Q: The target is a YCII-related domain-containing protein from Helotiales: MAEQDASPLRKFESSKMQLEWIVLVEDFPGKELERLDVRHKHVEHVEPRLDPETGVYKMGGIFLHEAPKEGEAMKIRDVASVIKANSAEEALEEVKLDPYYTHGIWDPSTIKIFPFICAVRNPGGYHVRKP
The starting nanobody, numbered sequentially along its chain, is: QVQLQESGGGLVQPGGSLRLSCAASGSLRGLGFMGWYRQPPGKQREWVATILDNGRLIYADSVKGRFAISRDNAKNTVYLQMNDLKPEDTAVYYCNALGKSGISWGQGTQVTVSS

In silico complex, binder last:
Amino acid sequence: MAEQDASPLRKFESSKMQLEWIVLVEDFPGKELERLDVRHKHVEHVEPRLDPETGVYKMGGIFLHEAPKEGEAMKIRDVASVIKANSAEEALEEVKLDPYYTHGIWDPSTIKIFPFICAVRNPGGYHVRKP
Amino acid sequence: QVQLQESGGGLVQPGGSLRLSCAASGSLRGLGFMGWYRQPPGKQREWVATILDNGRLIYADSVKGRFAISRDNAKNTVYLQMNDLKPEDTAVYYCNALGKSGISWGQGTQVTVSS
Repeated sequence: MAEQDASPLRKFESSKMQLEWIVLVEDFPGKELERLDVRHKHVEHVEPRLDPETGVYKMGGIFLHEAPKEGEAMKIRDVASVIKANSAEEALEEVKLDPYYTHGIWDPSTIKIFPFICAVRNPGGYHVRKP
Repeated sequence: QVQLQESGGGLVQPGGSLRLSCAASGSLRGLGFMGWYRQPPGKQREWVATILDNGRLIYADSVKGRFAISRDNAKNTVYLQMNDLKPEDTAVYYCNALGKSGISWGQGTQVTVSS
């Protein structure tokens, strides 16, 4: 038995916790109009992936350059998502299926993928925005 | 790990052409995309062109119609054909690709368009 098994550090146990991946990605510069043209395809792609039981998208959102002010346009920096996957490679393959990737909106050199264990997830948020 | 080596830079007159090459010394299997960036004197590095693994070609507005990116998958090499060069195209040109430990960058090749 290795001494690390007796460590106070939390052990990963797949029967008790789910491996997820935080994914960040930015658009190529100057793609704002093209992004609007593709948006309907992106929405159609993502909707079935939001299913609470079977969907791989566990959270989605945007990072901002600064805190937003009431009534003002948000200064969007990155698209962020939390994806259930068994590896970084699987999470990346899910990103590559998105119309924003396949239509050249997302800059693949900006993709960042981090392993993530969600300790707390409250319901809500995803019911607010209905297409 | 993927190592990238650019070549083909040089001094050229306005209106001239150059072809840059970026050879990858490791496998690009599973990643597939490669891009070109440039850093003009005294400015930040800026995006030029990208070829995705699905074959889609994407260009910055400033180079559309003048530059063409292409790839030879058998040689793990991406090319940037630069036509109708302008003094504003003077920069160090870098290629990149997504490696297993993140984005890999080449060392750069100088392109100078003298006027």

A: All structures and effects here are computed, and none has experimental confirmation.

Q: Does mutating the binder from I to V at position 58 and L to M at 98 favour or disfavour binding?

A: It favours predicted binding, and this becomes the working design. In CDR2, the smaller V58 still meets target F28 but leaves G104, while M98 in CDR3 gives up a faint contact with target L92. Binder Y59 gains a backbone hydrogen bond to target K31, but binder Y37 and N54 each lose a hydrogen bond, so the contacts don't clearly explain the gain.

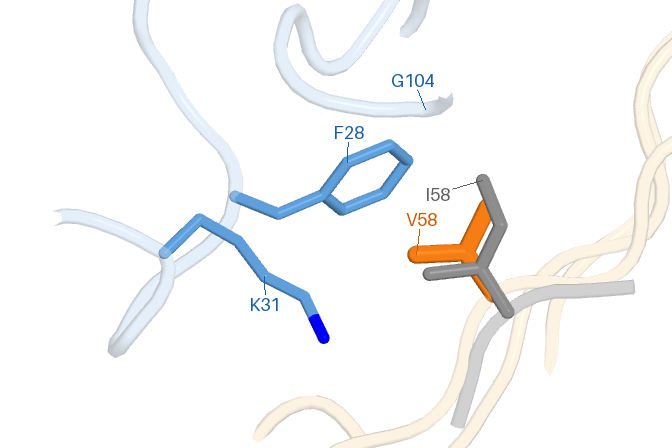
I to V at position 58 near target F28, K31 and G104, with the old side chain gray, the new orange and target residues blue. Only one of the repeated predictions is pictured each time, with dashes for its possible hydrogen bonds; a bond that most other predictions lack is treated as absent in the text.

Q: Is the candidate with G to A at 30, T to D at 50, D to I at 53 and N to Q at 54 a stronger binder?

A: No, it is predicted to be far weaker, with no reliable placement. Isoleucine cannot reproduce D53's salt bridge with target K96 or hydrogen bond to Y101, and aspartate puts charge where T50 met the target's nonpolar F28. Either could hurt.

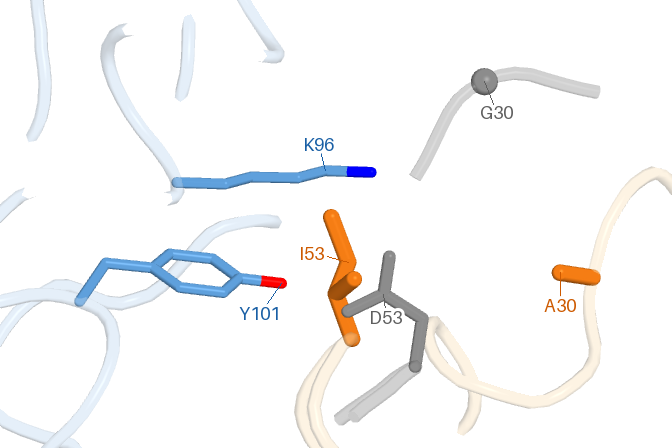
D to I at 53 and G to A at 30, laid onto the earlier pose, with target K96 and Y101.

Q: If we swap R to I at 56 and G to K at 102, does the binder hold on differently?

A: Yes, its modelled hold weakens. R56 in CDR2 hydrogen-bonds to the target's T102 backbone and lies against H103, whereas the shorter isoleucine only grazes T102 and G104. Binder position 102 makes no lasting contact either way, making 56 the likelier cause.

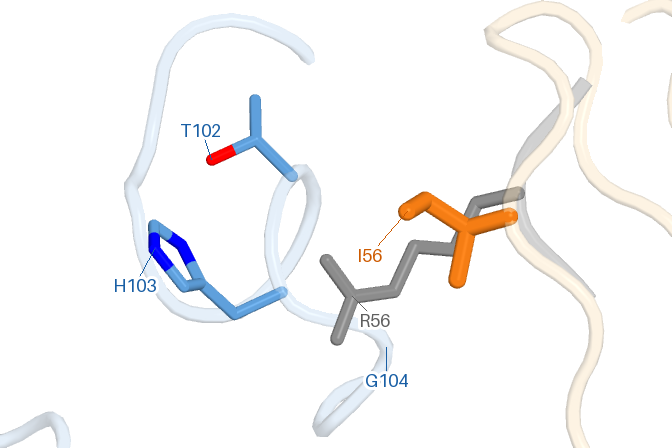
R to I at 56, with target T102, H103 and G104.

Q: True or false: with D to W at 53 and V to Y at 58, the candidate and the working design bind about equally?

A: False; predicted binding is far worse, and the pose is uncertain. Tryptophan removes the charge paired with target K96, and tyrosine may crowd the spot where valine met target F28.

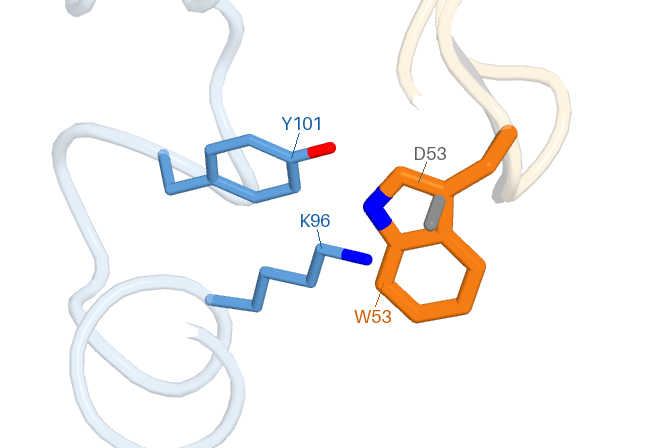
D to W at 53, laid onto the earlier pose, with target K96 and Y101.

Q: Do L to N at 31, D to L at 53, R to P at 56 and Y to N at 59 make a stronger or weaker binder?

A: Far weaker, by prediction. L53 loses both target K96 and Y101. P56 touches target T102 and H103 without arginine's hydrogen bond, and N59 only brushes target K31. In CDR1, N31 trades nonpolar contacts with target L92 and I111 for a backbone hydrogen bond to K96, apparently too little compensation.

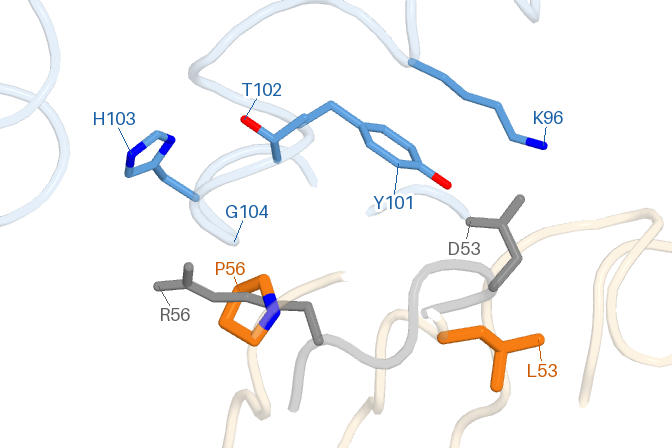
R to P at 56 and D to L at 53, with target K96, Y101, T102, H103 and G104.

Q: What do R to S at 56 and I to P at 103 do for binding?

A: They disfavour it in the prediction. Serine loses target H103 and hardly reaches T102, while proline in CDR3 keeps little of isoleucine's contact with target S109. Binder Y37 regains a hydrogen bond to target D107, which seems not to offset these losses.

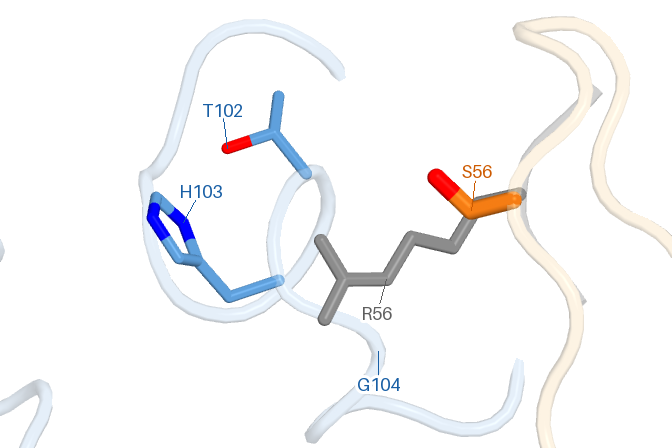
R to S at 56, with target T102, H103 and G104.

Q: Do T to S at 50, L to F at 52, D to N at 53 and V to H at 58 strengthen binding?

A: No, computed binding is far weaker, and no dependable pose emerges. Asparagine keeps aspartate's shape but lacks the charge for target K96. The other mutations reshape side chains that met target F28 and P108, so the blame cannot be assigned.

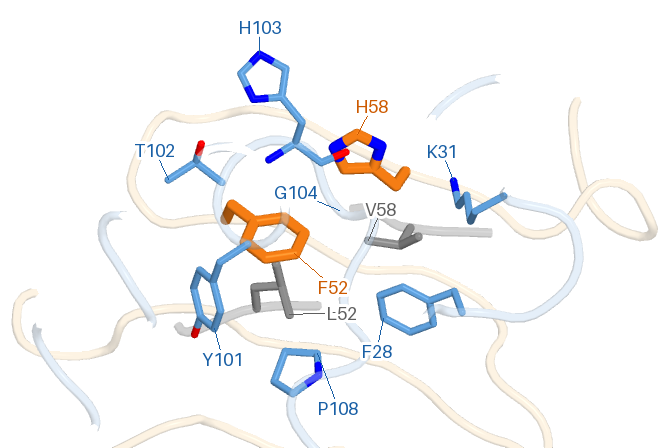
V to H at 58 and L to F at 52, with target F28, K31, Y101, T102, H103, G104 and P108.

Q: With F to Y at 33 and L to R at 52, does the binder's grip change?

A: Yes, it is predicted to lose much of its grip, and its placement is unclear. F33 in CDR1 and L52 in CDR2 both rested against target P108. Adding a hydroxyl and a positive charge plausibly spoils that nonpolar contact.

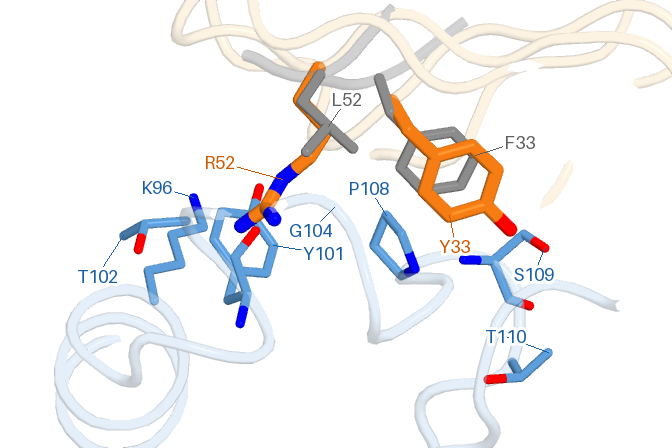
L to R at 52 and F to Y at 33, laid onto the earlier pose, with target K96, Y101, T102, G104, P108, S109 and T110.

Q: True or false: G to S at 32, R to K at 56, K to S at 100 and I to L at 103 leave binding about the same?

A: False; predicted binding improves, and this becomes the working design. K56 gives up the hydrogen bond to target T102 but lies along H103 and G104, suggesting that a long, positive side chain suffices. Binder V58 also reaches G104, and S32 grazes target K96. Position 100 stays out of contact, and L103 lets go of target S109. No single mutation can take the credit.

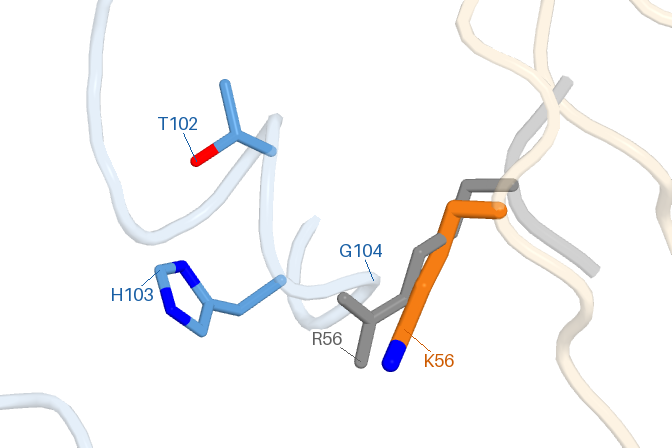
R to K at 56, with target T102, H103 and G104.

Q: With F to H at 33 and D to Y at 53, is the candidate stronger or weaker than the working design?

A: It is expected to be far weaker, and it cannot be placed with confidence. Histidine offers target P108 a smaller, more polar ring, and tyrosine cannot form the salt bridge with target K96.

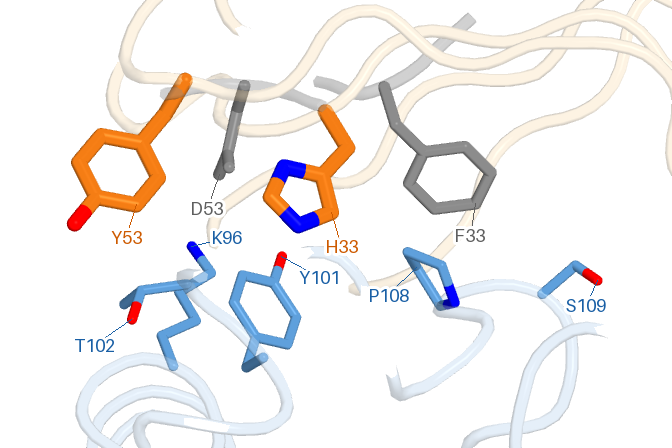
F to H at 33 and D to Y at 53, with target K96, Y101, T102, P108 and S109.

Q: How do F to I at 33, T to A at 50, N to D at 54 and V to N at 58 affect binding?

A: They strongly disfavour modelled binding and leave the pose unresolved. Both T50 and V58 touched target F28, and one shrinks while the other turns polar. The ring against target P108 also goes, so several nonpolar contacts may suffer together.

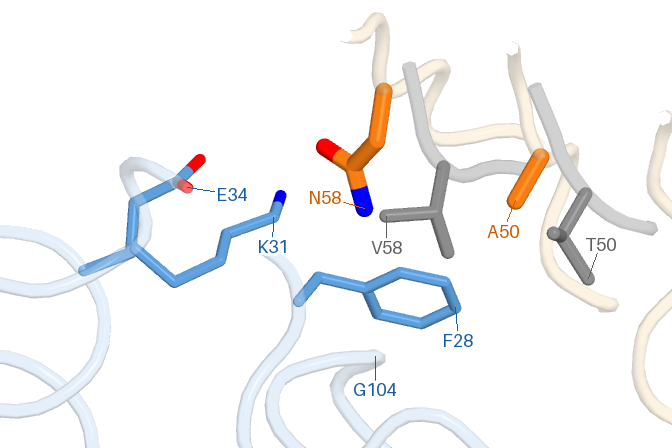
V to N at 58 and T to A at 50, with target F28, K31, E34 and G104.

Q: Is the candidate with F to M at 33 and K to R at 56 stronger?

A: No, it is predicted to be weaker. M33 still meets target P108 and S109, R56 restores the hydrogen bond to target T102, and binder S32, M98 and L103 gain contacts. However, binder V58 leaves target G104, and framework K64 loses a salt bridge with target E34. With gains and losses mixed, the cause is unclear.

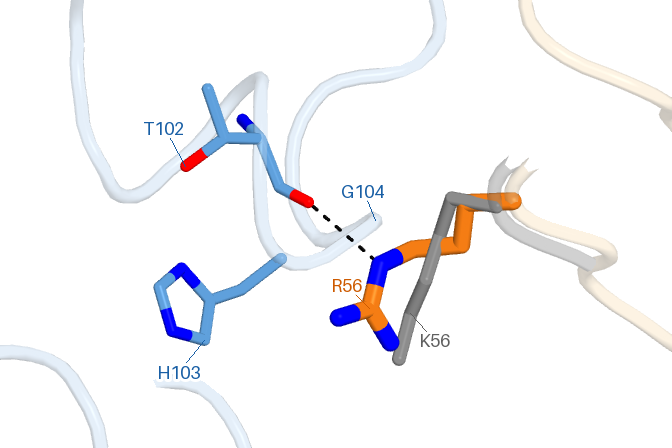
K to R at 56, with target T102, H103 and G104.

Q: Does swapping L to Y at 52 and Y to W at 59 alter the hold?

A: Yes, the computed hold is far poorer. Y52 keeps leucine's contacts with target Y101 and P108 and adds a hydrogen bond to the W106 backbone. Yet W59 loses the backbone bond to target K31, binder D53 loses its bond to Y101, and V58 leaves G104. The larger rings may push their neighbours out of position.

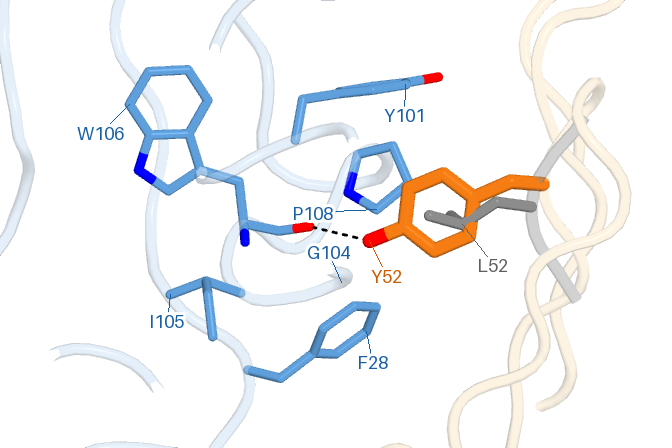
L to Y at 52, with target F28, Y101, G104, I105, W106 and P108.

Q: True or false: S to D at 32, T to V at 50, N to F at 54 and Y to F at 59 give about equal binding?

A: False; the prediction is far worse, with no trustworthy pose. S32 and N54 touched the target only lightly, valine resembles threonine in size, and Y59 bonded through its backbone, so the old contacts don't readily explain this.

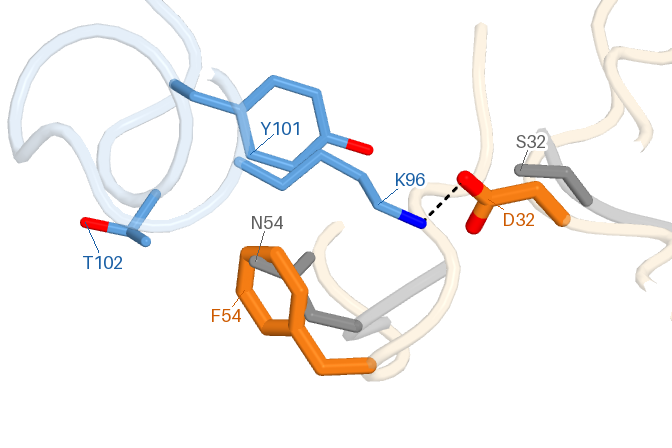
S to D at 32 and N to F at 54, with target K96, Y101 and T102.

Q: Is the binder stronger or weaker with L to E at 52 and N to S at 54?

A: Far weaker in the prediction, with its position left in doubt. N54 only skimmed target Y101 and T102, whereas L52 sat against Y101 and P108. Placing a negative charge against those rings is the likelier problem.

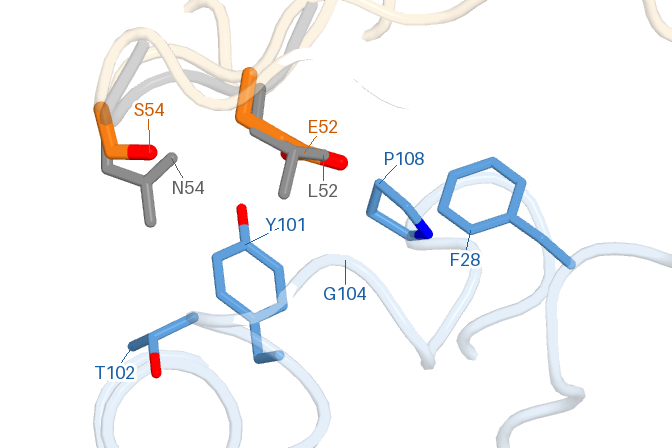
L to E at 52 and N to S at 54, laid onto the earlier pose, with target F28, Y101, T102, G104 and P108.

Q: Which design is best overall?

A: The one with G to S at 32, R to K at 56, I to V at 58, L to M at 98, K to S at 100 and I to L at 103. It is predicted to bind far better than the start, with moderate confidence in its interface: QVQLQESGGGLVQPGGSLRLSCAASGSLRGLSFMGWYRQPPGKQREWVATILDNGKLVYADSVKGRFAISRDNAKNTVYLQMNDLKPEDTAVYYCNAMGSSGLSWGQGTQVTVSS

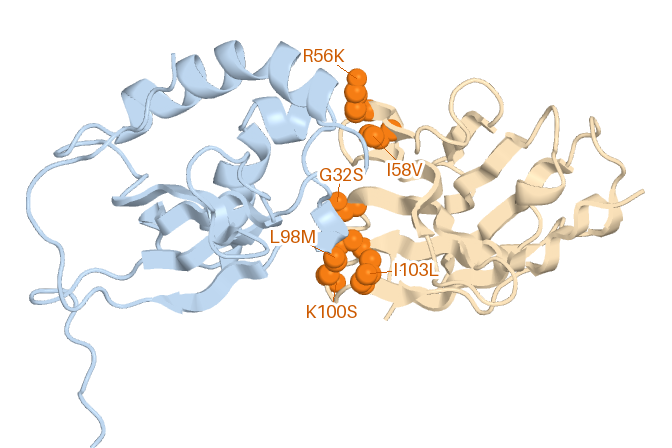
The final complex, with the target pale blue, the binder pale orange and side chains that differ from the start as orange spheres.

Q: What does this target want from a binder?

A: The predictions favour an interface centred on CDR2. They keep the negative D53 for target K96 and Y101, the nonpolar F33 and L52 against target P108, and the compact T50 and V58 against target F28. Position 56 seems to need a long, positive side chain beside target H103, with lysine in the best design. Binder Y59 bonds to target K31 through its backbone, while in the framework W47 covers target F28 and P29, Y37 bonds to S109, and K64 pairs with E34.

The predictions argue against removing the charge at 53, putting charge or bulky rings at 52, shortening 56, and placing large or polar residues at 58. Every candidate that changes 33, 50, 54 or 59 also fares worse. Because mutations always come in groups, each of these preferences is an inference.